# Side-chain choices in a minibinder for bacterial glutaredoxin

The starting design is a 94-residue minibinder modelled with its strands and a loop near its C-terminus lying against a bacterial glutaredoxin.

Target sequence: MPLIKIYTWNYCPYCVRAKRFFEEKGWTYEEVNLDGKDDEMQKLIEKTHHRTVPQIFIGEVFIGGYTDMMEKERSGELAKIVENQ

Starting binder sequence: SKKKKRKKRLIVVLIPGPEEDEEEADEKAVNAVKNAVKNGKKNATVAAPKGPTKKDMKKLEKRLKKRIKKALKELAKDENVEYLLIFMIPEIPQ

Folding the sequences together gives this model.
């Protein structure tokens, strides 16, 4: 099982939904809460060029946000990404 | 200005808030950013009017960018610093 990393903010309904999705799948994940972490937040934006939370990584693959992940789940692509790690 | 200005990045985290009056919410947002800067922070969390859509968030970001930039220019006029604003938001449910 690849490392799943999710970047979150305290107020983030889609972060809550994404974590519930991982838990229902039985997937472990690491949460990086960005509240008050100025340097980590700036590094994330520079790396991904995304300005929303959640931001989700599966292994080395950047998935995007919750909506991006759910599109990949519906298409079967998310399972392939996990298997290819 | 003829003087070189140091540029600092300031991340503004814009979340939905309980305030429905746009002017009052904007004033609170501007004050929150000013306080963050006065306390040496590199980010500030501000509240938007309750329940904005994606379109409303774009308009709000543009409006707040103007107001915050103006307030910070006045606050920092003697410090030779210009703030570059980067807005970060939670993903909005559709």
């Amino acid at each position: 099982m690849p490392l799943i990393k999710i970047y979150t903010w305290n107020y983030c309904p889609y972060c809550v939904r994404a974590k519930r999705f991982f838990e229902e799948k039985g997937w472990t994940y690491e949460e990086v809460n960005l509240d008050g972490k100025d340097d980590e937040m700036q590094k994330l934006i520079e790396k991904t060029h995304h300005r929303t939370v959640p931001q989700i990584f599966i292994g080395e693959v950047f998935i995007g946000g919750y909506t991006d992940m759910m599109e990949k789940e519906r298409s079967g692509e998310l399972a392939k990404i996990v298997e290819n790690q | 200005s003829k003087k070189k200005k140091r540029k600092k990045r300031l991340i503004v985290v814009l979340i939905p808030g309980p305030e429905e009056d746009e002017e009052e919410a904007d004033e609170k947002a501007v004050n929150a950013v000013k306080n963050a800067v006065k306390n040496g922070k590199k980010n500030a969390t501000v509240a938007a009017p309750k329940g904005p859509t994606k379109k409303d968030m774009k308009k709000l970001e543009k409006r707040l960018k103007k107001r915050i930039k103006k307030a910070l220019k006045e606050l920092a006029k003697d410090e030779n610093v210009e703030y570059l604003l980067i807005f970060m938001i939670p993903e909005i449910p559709q």

The binder's first strand runs across target Trp9, Tyr11, Met41 and Gln42. On its third strand, Met88 rests against target Met41, Ile45 and Arg51, and the loop that follows pairs with the target's backbone, bringing binder Glu91 up to target Tyr66 and Thr67.

All structures and binding outcomes here are computed predictions, not measurements. Each substitution is made in the binder, and each mutant is compared with the template, meaning the best design so far.

## 1. Proline 90 to valine

What is the expected outcome of changing proline 90 to valine?

Probably diminished binding, so the template stays. Binder Pro90 lies against target Tyr11, whereas the mutant cannot be placed reliably. Proline restricts the backbone, which may hold this loop in shape for pairing with the target.

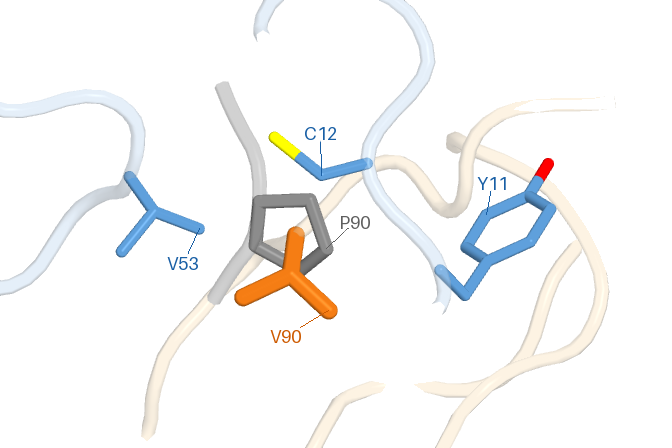
Proline 90 (gray) to valine (orange), overlaid on the template's pose, with target Tyr11, Cys12 and Val53 (blue). The close-ups each come from a single predicted structure, whose polar contacts are dashed; the text goes by what most predictions agree on, which may be fewer bonds.

## 2. Methionine 88 to tyrosine

What does methionine 88 to tyrosine do to binding?

It weakens predicted binding and is dropped. Binder Met88 fits among target Met41, Ile45 and Arg51, and with tyrosine no dependable complex emerges. A rigid ring may adapt less well to this space than a flexible chain.

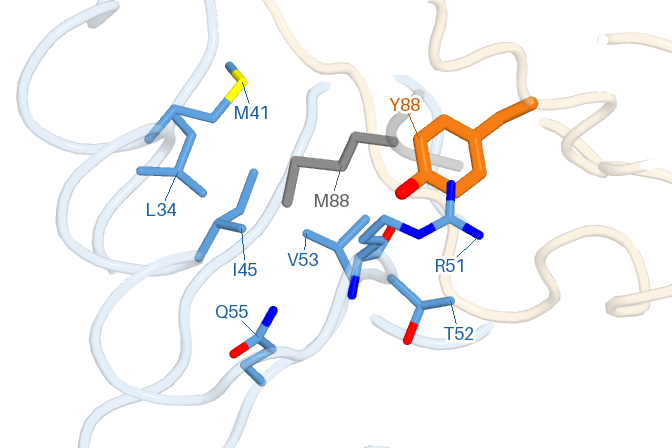
Methionine 88 to tyrosine, overlaid on the template's pose, with target Met41, Ile45 and Arg51.

## 3. Phenylalanine 87 to valine

Is the phenylalanine 87 to valine mutant worth synthesizing for tighter binding?

No, it is predicted to bind worse, and its placement is uncertain. Binder Phe87 hydrogen-bonds to target Arg51 through its backbone, which valine could also do, so the contacts do not explain the loss.

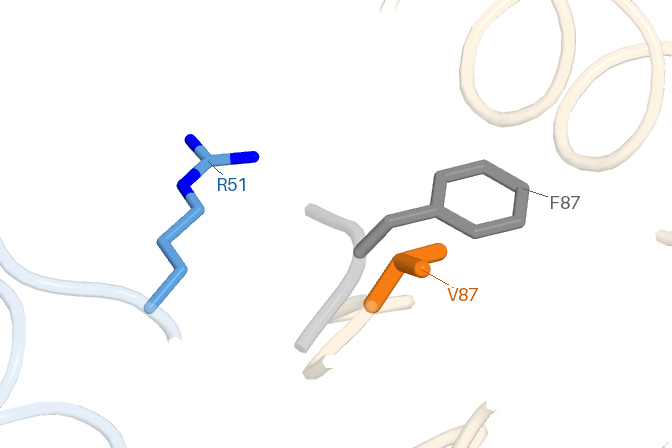
Phenylalanine 87 to valine, beside target Arg51.

## 4. Valine 13 to arginine

Should valine 13 to arginine be considered a gain-of-binding substitution?

Yes, it gains predicted binding, and this mutant becomes the template. Binder Val13 touches only target Trp9. Arginine keeps that contact, reaches target Met41 and forms a salt bridge with target Asp35. Its long hydrocarbon stem and charged tip seem well matched to a nonpolar patch bordered by an acid. Elsewhere, binder Ile11 now meets target Ile45, and binder Ile86 meets target Ile45 and Arg51.

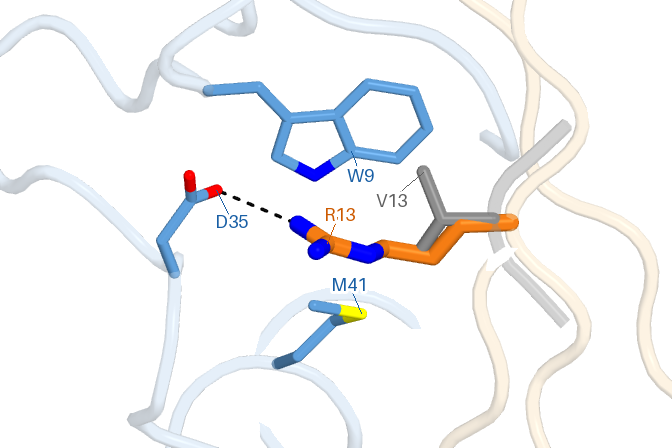
Valine 13 to arginine, with target Trp9, Asp35 and Met41.

## 5. Aspartate 56 to glutamate, methionine 88 to tryptophan

What outcome is expected from aspartate 56 to glutamate together with methionine 88 to tryptophan?

Probably greatly diminished binding, with no trustworthy arrangement of the pair. Binder Asp56 has no lasting target contact, while Met88 sits among target Trp9, Met41, Ile45 and Arg51. Crowding by tryptophan is a plausible cause, but this mutant does not separate the substitutions. Neither is kept.

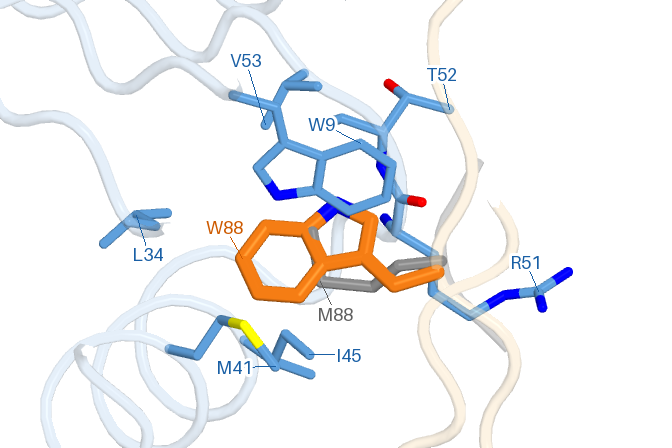
Methionine 88 to tryptophan, with target Trp9, Met41, Ile45 and Arg51.

## 6. Asparagine 43 to lysine

What does asparagine 43 to lysine do to binding?

It weakens computed binding, so the template stands. Binder Asn43, on the second strand, hydrogen-bonds to target Asp38 and touches both it and Met41. Lysine forms a salt bridge with Asp38 but gives up the hydrogen bond and the Met41 contact, while binder Ile86 loses target Arg51. The new charge pair apparently does not repay those losses.

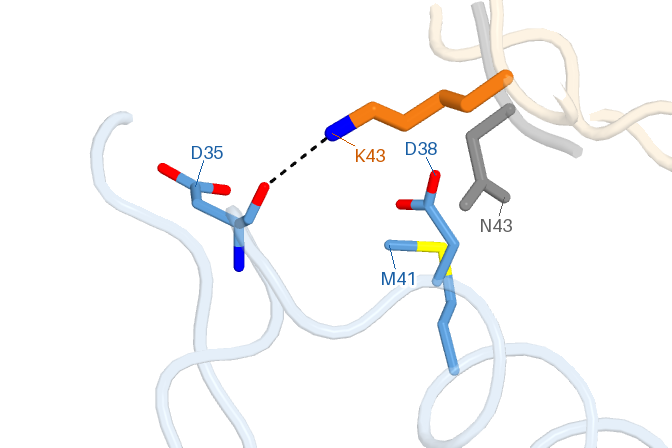
Asparagine 43 to lysine, near target Asp35, Asp38 and Met41.

## 7. Glutamate 91 to phenylalanine

Is glutamate 91 to phenylalanine worth making if the goal is tighter binding?

No, it is expected to bind far worse. Binder Glu91 lies against target Tyr14, Gly65 and Tyr66, and hydrogen-bonds to the backbone of target Tyr66 and Thr67 and to the Thr67 side chain. Phenylalanine's ring cannot form those bonds, which may be why the mutant finds no convincing position.

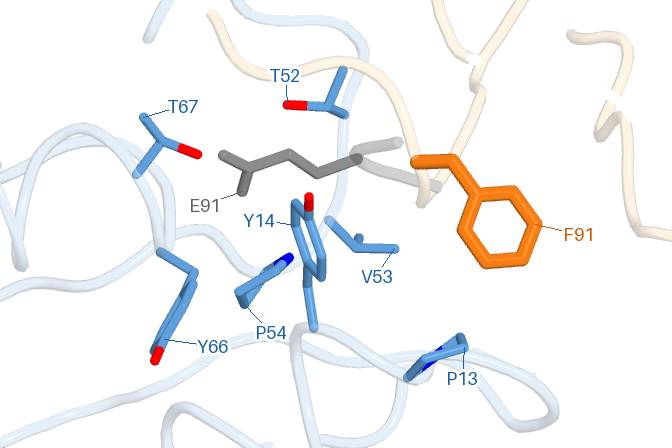
Glutamate 91 to phenylalanine, with target Tyr14, Tyr66 and Thr67.

## 8. Proline 52 to alanine, isoleucine 89 to arginine

Does proline 52 to alanine plus isoleucine 89 to arginine count as a gain-of-binding mutant?

Yes, modelled binding improves, and both substitutions enter the template. Binder position 52, in a loop, has no persistent target contact in either form. Binder Arg89, like isoleucine, pairs with the backbone of target Arg51 and Val53 and touches target Thr52. These unchanged contacts do not explain the gain, and neither substitution can be credited alone.

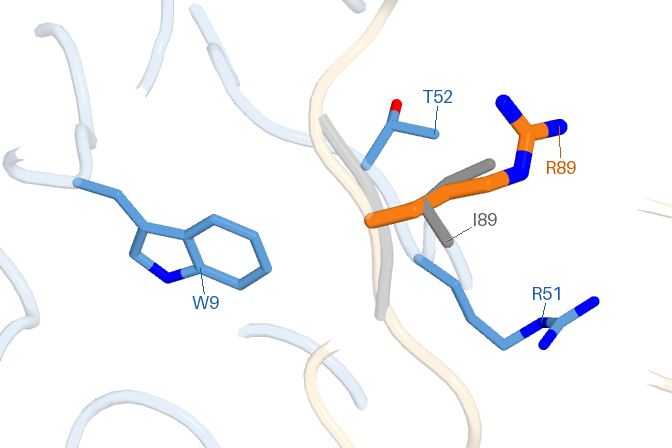
Isoleucine 89 to arginine, with target Trp9, Arg51 and Thr52.

## 9. Arginine 13 to lysine, glutamate 91 to isoleucine

What is the expected outcome of arginine 13 to lysine with glutamate 91 to isoleucine?

Probably much poorer binding, and the complex cannot be modelled with confidence. Lysine keeps the positive charge that pairs with target Asp35, though in a different shape. Isoleucine removes the carboxylate that bonds to target Tyr66 and Thr67. Either change could contribute, and neither is kept.

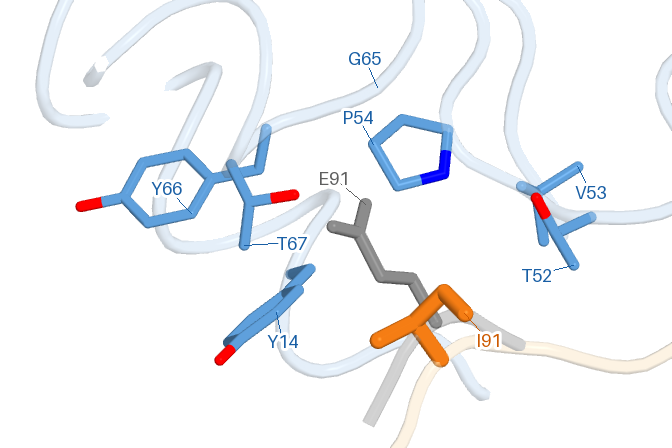
Glutamate 91 to isoleucine, with target Tyr14, Tyr66 and Thr67.

## 10. Glutamate 61 to asparagine

What does glutamate 61 to asparagine do to binding?

It sharply weakens predicted binding and leaves the binder's position unresolved. Binder Glu61, on the second helix, forms a salt bridge with target Arg51. Shorter, neutral asparagine cannot replace that bridge, which may also steady Arg51 against the binder's third strand.

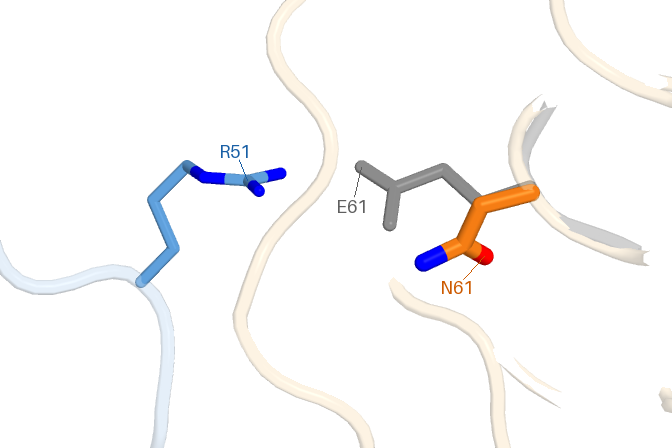
Glutamate 61 to asparagine, overlaid on the template's pose, with target Arg51.

## 11. Asparagine 43 to serine

Is the asparagine 43 to serine mutant worth synthesizing for tighter binding?

Yes, it is predicted to bind better and becomes the template. Serine gives up asparagine's packing against target Asp38 and Met41, but hydrogen-bonds to Asp38 through its backbone as well as its side chain. Binder Met88 also gains target Thr52. Together with the lysine result, this suggests that a small polar residue lets the strand approach Asp38 more favorably.

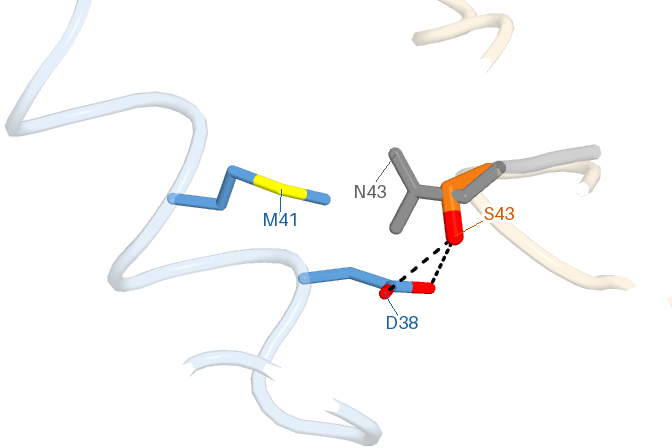
Asparagine 43 to serine, beside target Asp38 and Met41.

## 12. Proline 16 to isoleucine, glutamate 61 to glutamine

Should proline 16 to isoleucine with glutamate 61 to glutamine be considered a gain-of-binding mutant?

No, predicted binding falls steeply. Binder position 16 loses its contact with target Tyr11, and position 61 its salt bridge with target Arg51. Binder Pro90 also parts from Tyr11, and binder Met88 from target Thr52. The result fits a need for negative charge at 61, although the proline's share is unknown.

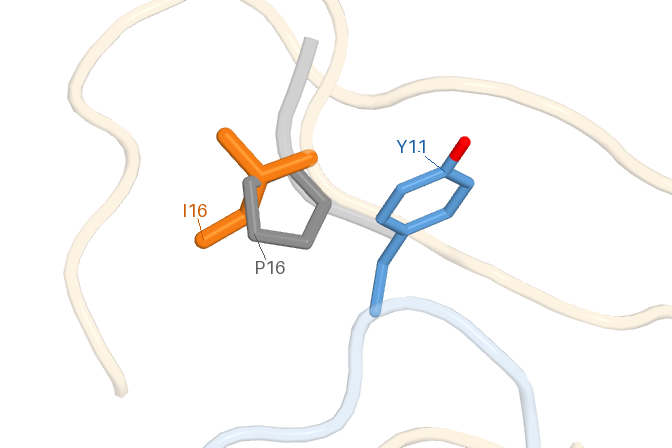
Proline 16 to isoleucine, with target Tyr11.

## 13. Arginine 89 to valine

What outcome is expected from arginine 89 to valine?

Probably diminished binding, so arginine stays. Backbone pairing with target Arg51 and Val53 persists, and binder Glu91 gains target Gly65, so the contacts offer no clear cause. Valine, like the earlier isoleucine, is nonpolar and branches next to the backbone, which may suit this loop less well.

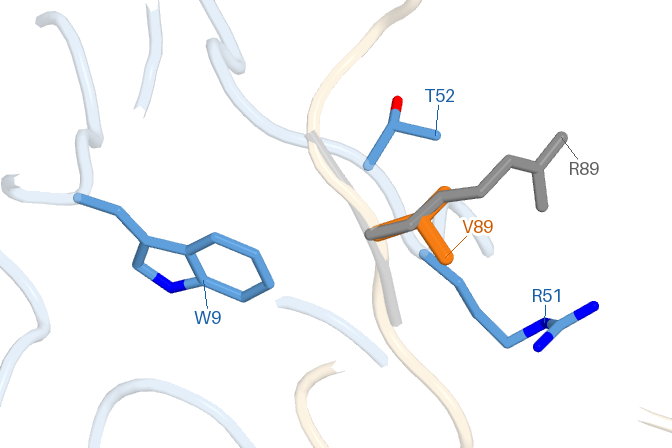
Arginine 89 to valine, with target Trp9, Arg51 and Thr52.

## 14. Methionine 88 to tryptophan, glutamate 91 to serine

What do methionine 88 to tryptophan and glutamate 91 to serine together do to binding?

They greatly weaken computed binding, and no reliable complex results. Tryptophan may crowd the space by target Met41 and Ile45, while serine is probably too short to reach target Tyr66 and Thr67. Their effects cannot be separated here.

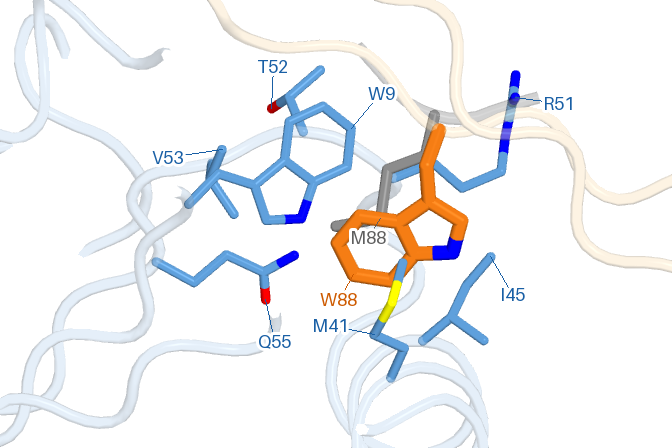
Methionine 88 to tryptophan, with target Trp9, Met41, Ile45 and Thr52.

## 15. Methionine 88 to tyrosine

On the current template, is methionine 88 to tyrosine worth making for tighter binding?

No, it is predicted to bind far worse. Tyrosine keeps methionine's target neighbors, adds Val53 and hydrogen-bonds to target Gln55. However, binder Ile11 loses target Ile45, and binder Pro90 loses target Tyr11. The larger ring seems to win local contacts at the expense of the wider fit.

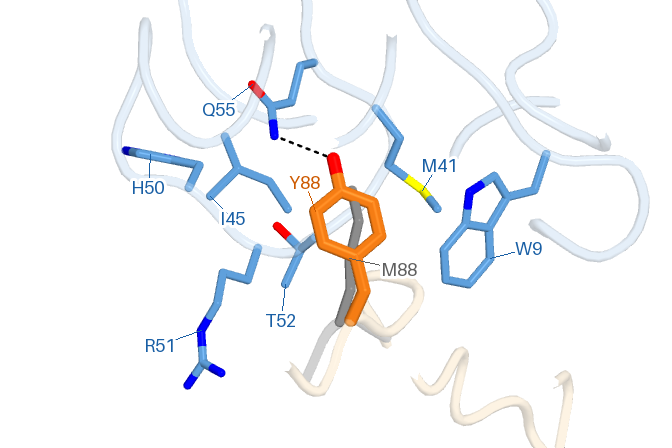
Methionine 88 to tyrosine, with target Trp9, Met41, Ile45 and Gln55.

## 16. Arginine 89 to histidine

Is arginine 89 to histidine a gain-of-binding substitution?

No, predicted binding is about the same, and the template keeps arginine. Histidine retains backbone pairing with target Arg51 but not Val53, while binder Glu91 gains target Gly65. Arginine itself thus appears dispensable, perhaps because histidine is also polar and does not branch next to the backbone.

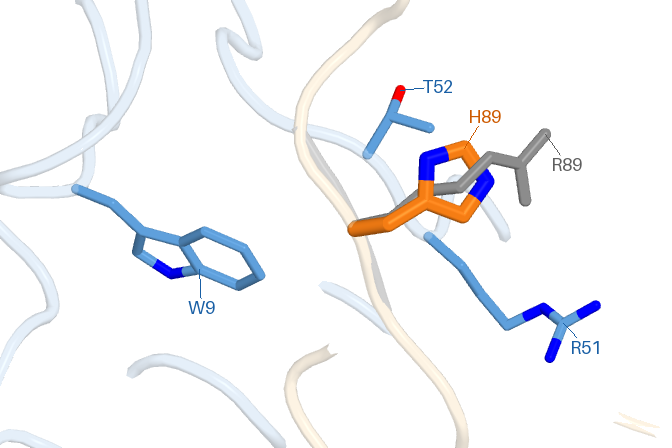
Arginine 89 to histidine, with target Trp9, Arg51 and Thr52.

## 17. Arginine 13 to valine

What is the expected outcome of returning arginine 13 to valine?

Probably diminished binding, so arginine remains. Valine still touches target Trp9 and Met41, but the salt bridge with target Asp35 disappears, and binder Met88 loses target Thr52. This points to the charge pair as arginine's likely advantage.

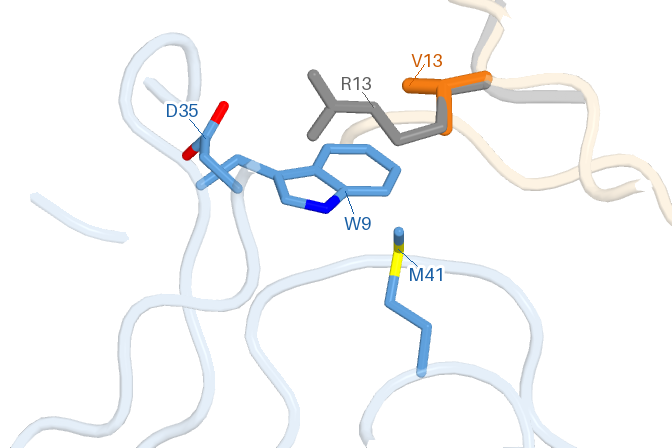
Arginine 13 to valine, with target Trp9, Asp35 and Met41.

## 18. Glutamate 91 to asparagine

What does glutamate 91 to asparagine do to binding?

It severely weakens modelled binding. Asparagine keeps the contact with target Tyr14 and the backbone pairing with target Val53, but no longer engages target Tyr66 or Thr67. Binder Ile11 and Met88 also lose target Ile45 and Thr52, respectively. Exposed backbone NH groups at the start of a helix attract carboxylates, so glutamate's reach and charge probably both matter here.

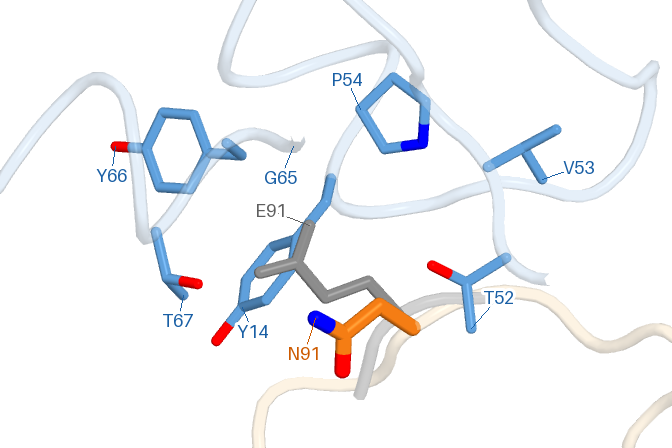
Glutamate 91 to asparagine, with target Tyr14, Val53, Tyr66 and Thr67.

## The best design and what the target wants

Mutant 11 is the best of the series and is predicted to bind far better than the start. It carries valine 13 to arginine, asparagine 43 to serine, proline 52 to alanine and isoleucine 89 to arginine.

Final binder sequence: SKKKKRKKRLIVRLIPGPEEDEEEADEKAVNAVKNAVKNGKKSATVAAPKGATKKDMKKLEKRLKKRIKKALKELAKDENVEYLLIFMRPEIPQ

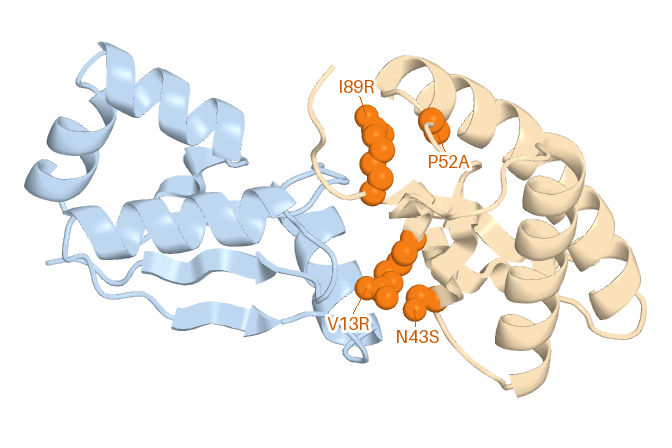
The whole final complex, with the target pale blue, the binder pale orange and side chains that differ from the start as orange spheres.

The predictions favor an interface built on binder residues 87 to 91, paired with the backbone of target Arg51 and Val53. Position 88 prefers flexible methionine among target Trp9, Met41 and Ile45, position 90 proline against target Tyr11, and position 91 glutamate reaching target Tyr66 and Thr67. Phenylalanine is preferred at 87 and arginine or histidine at 89, for reasons the contacts leave open.

Around this segment, the predictions favor binder Arg13 facing target Asp35, binder Glu61 facing target Arg51, and a small hydrogen-bonding residue, binder Ser43, beside target Asp38. They argue against large aromatic rings at binder position 88, neutral residues at 61 or 91, lysine at 43, and valine at 13, 87, 89 or 90.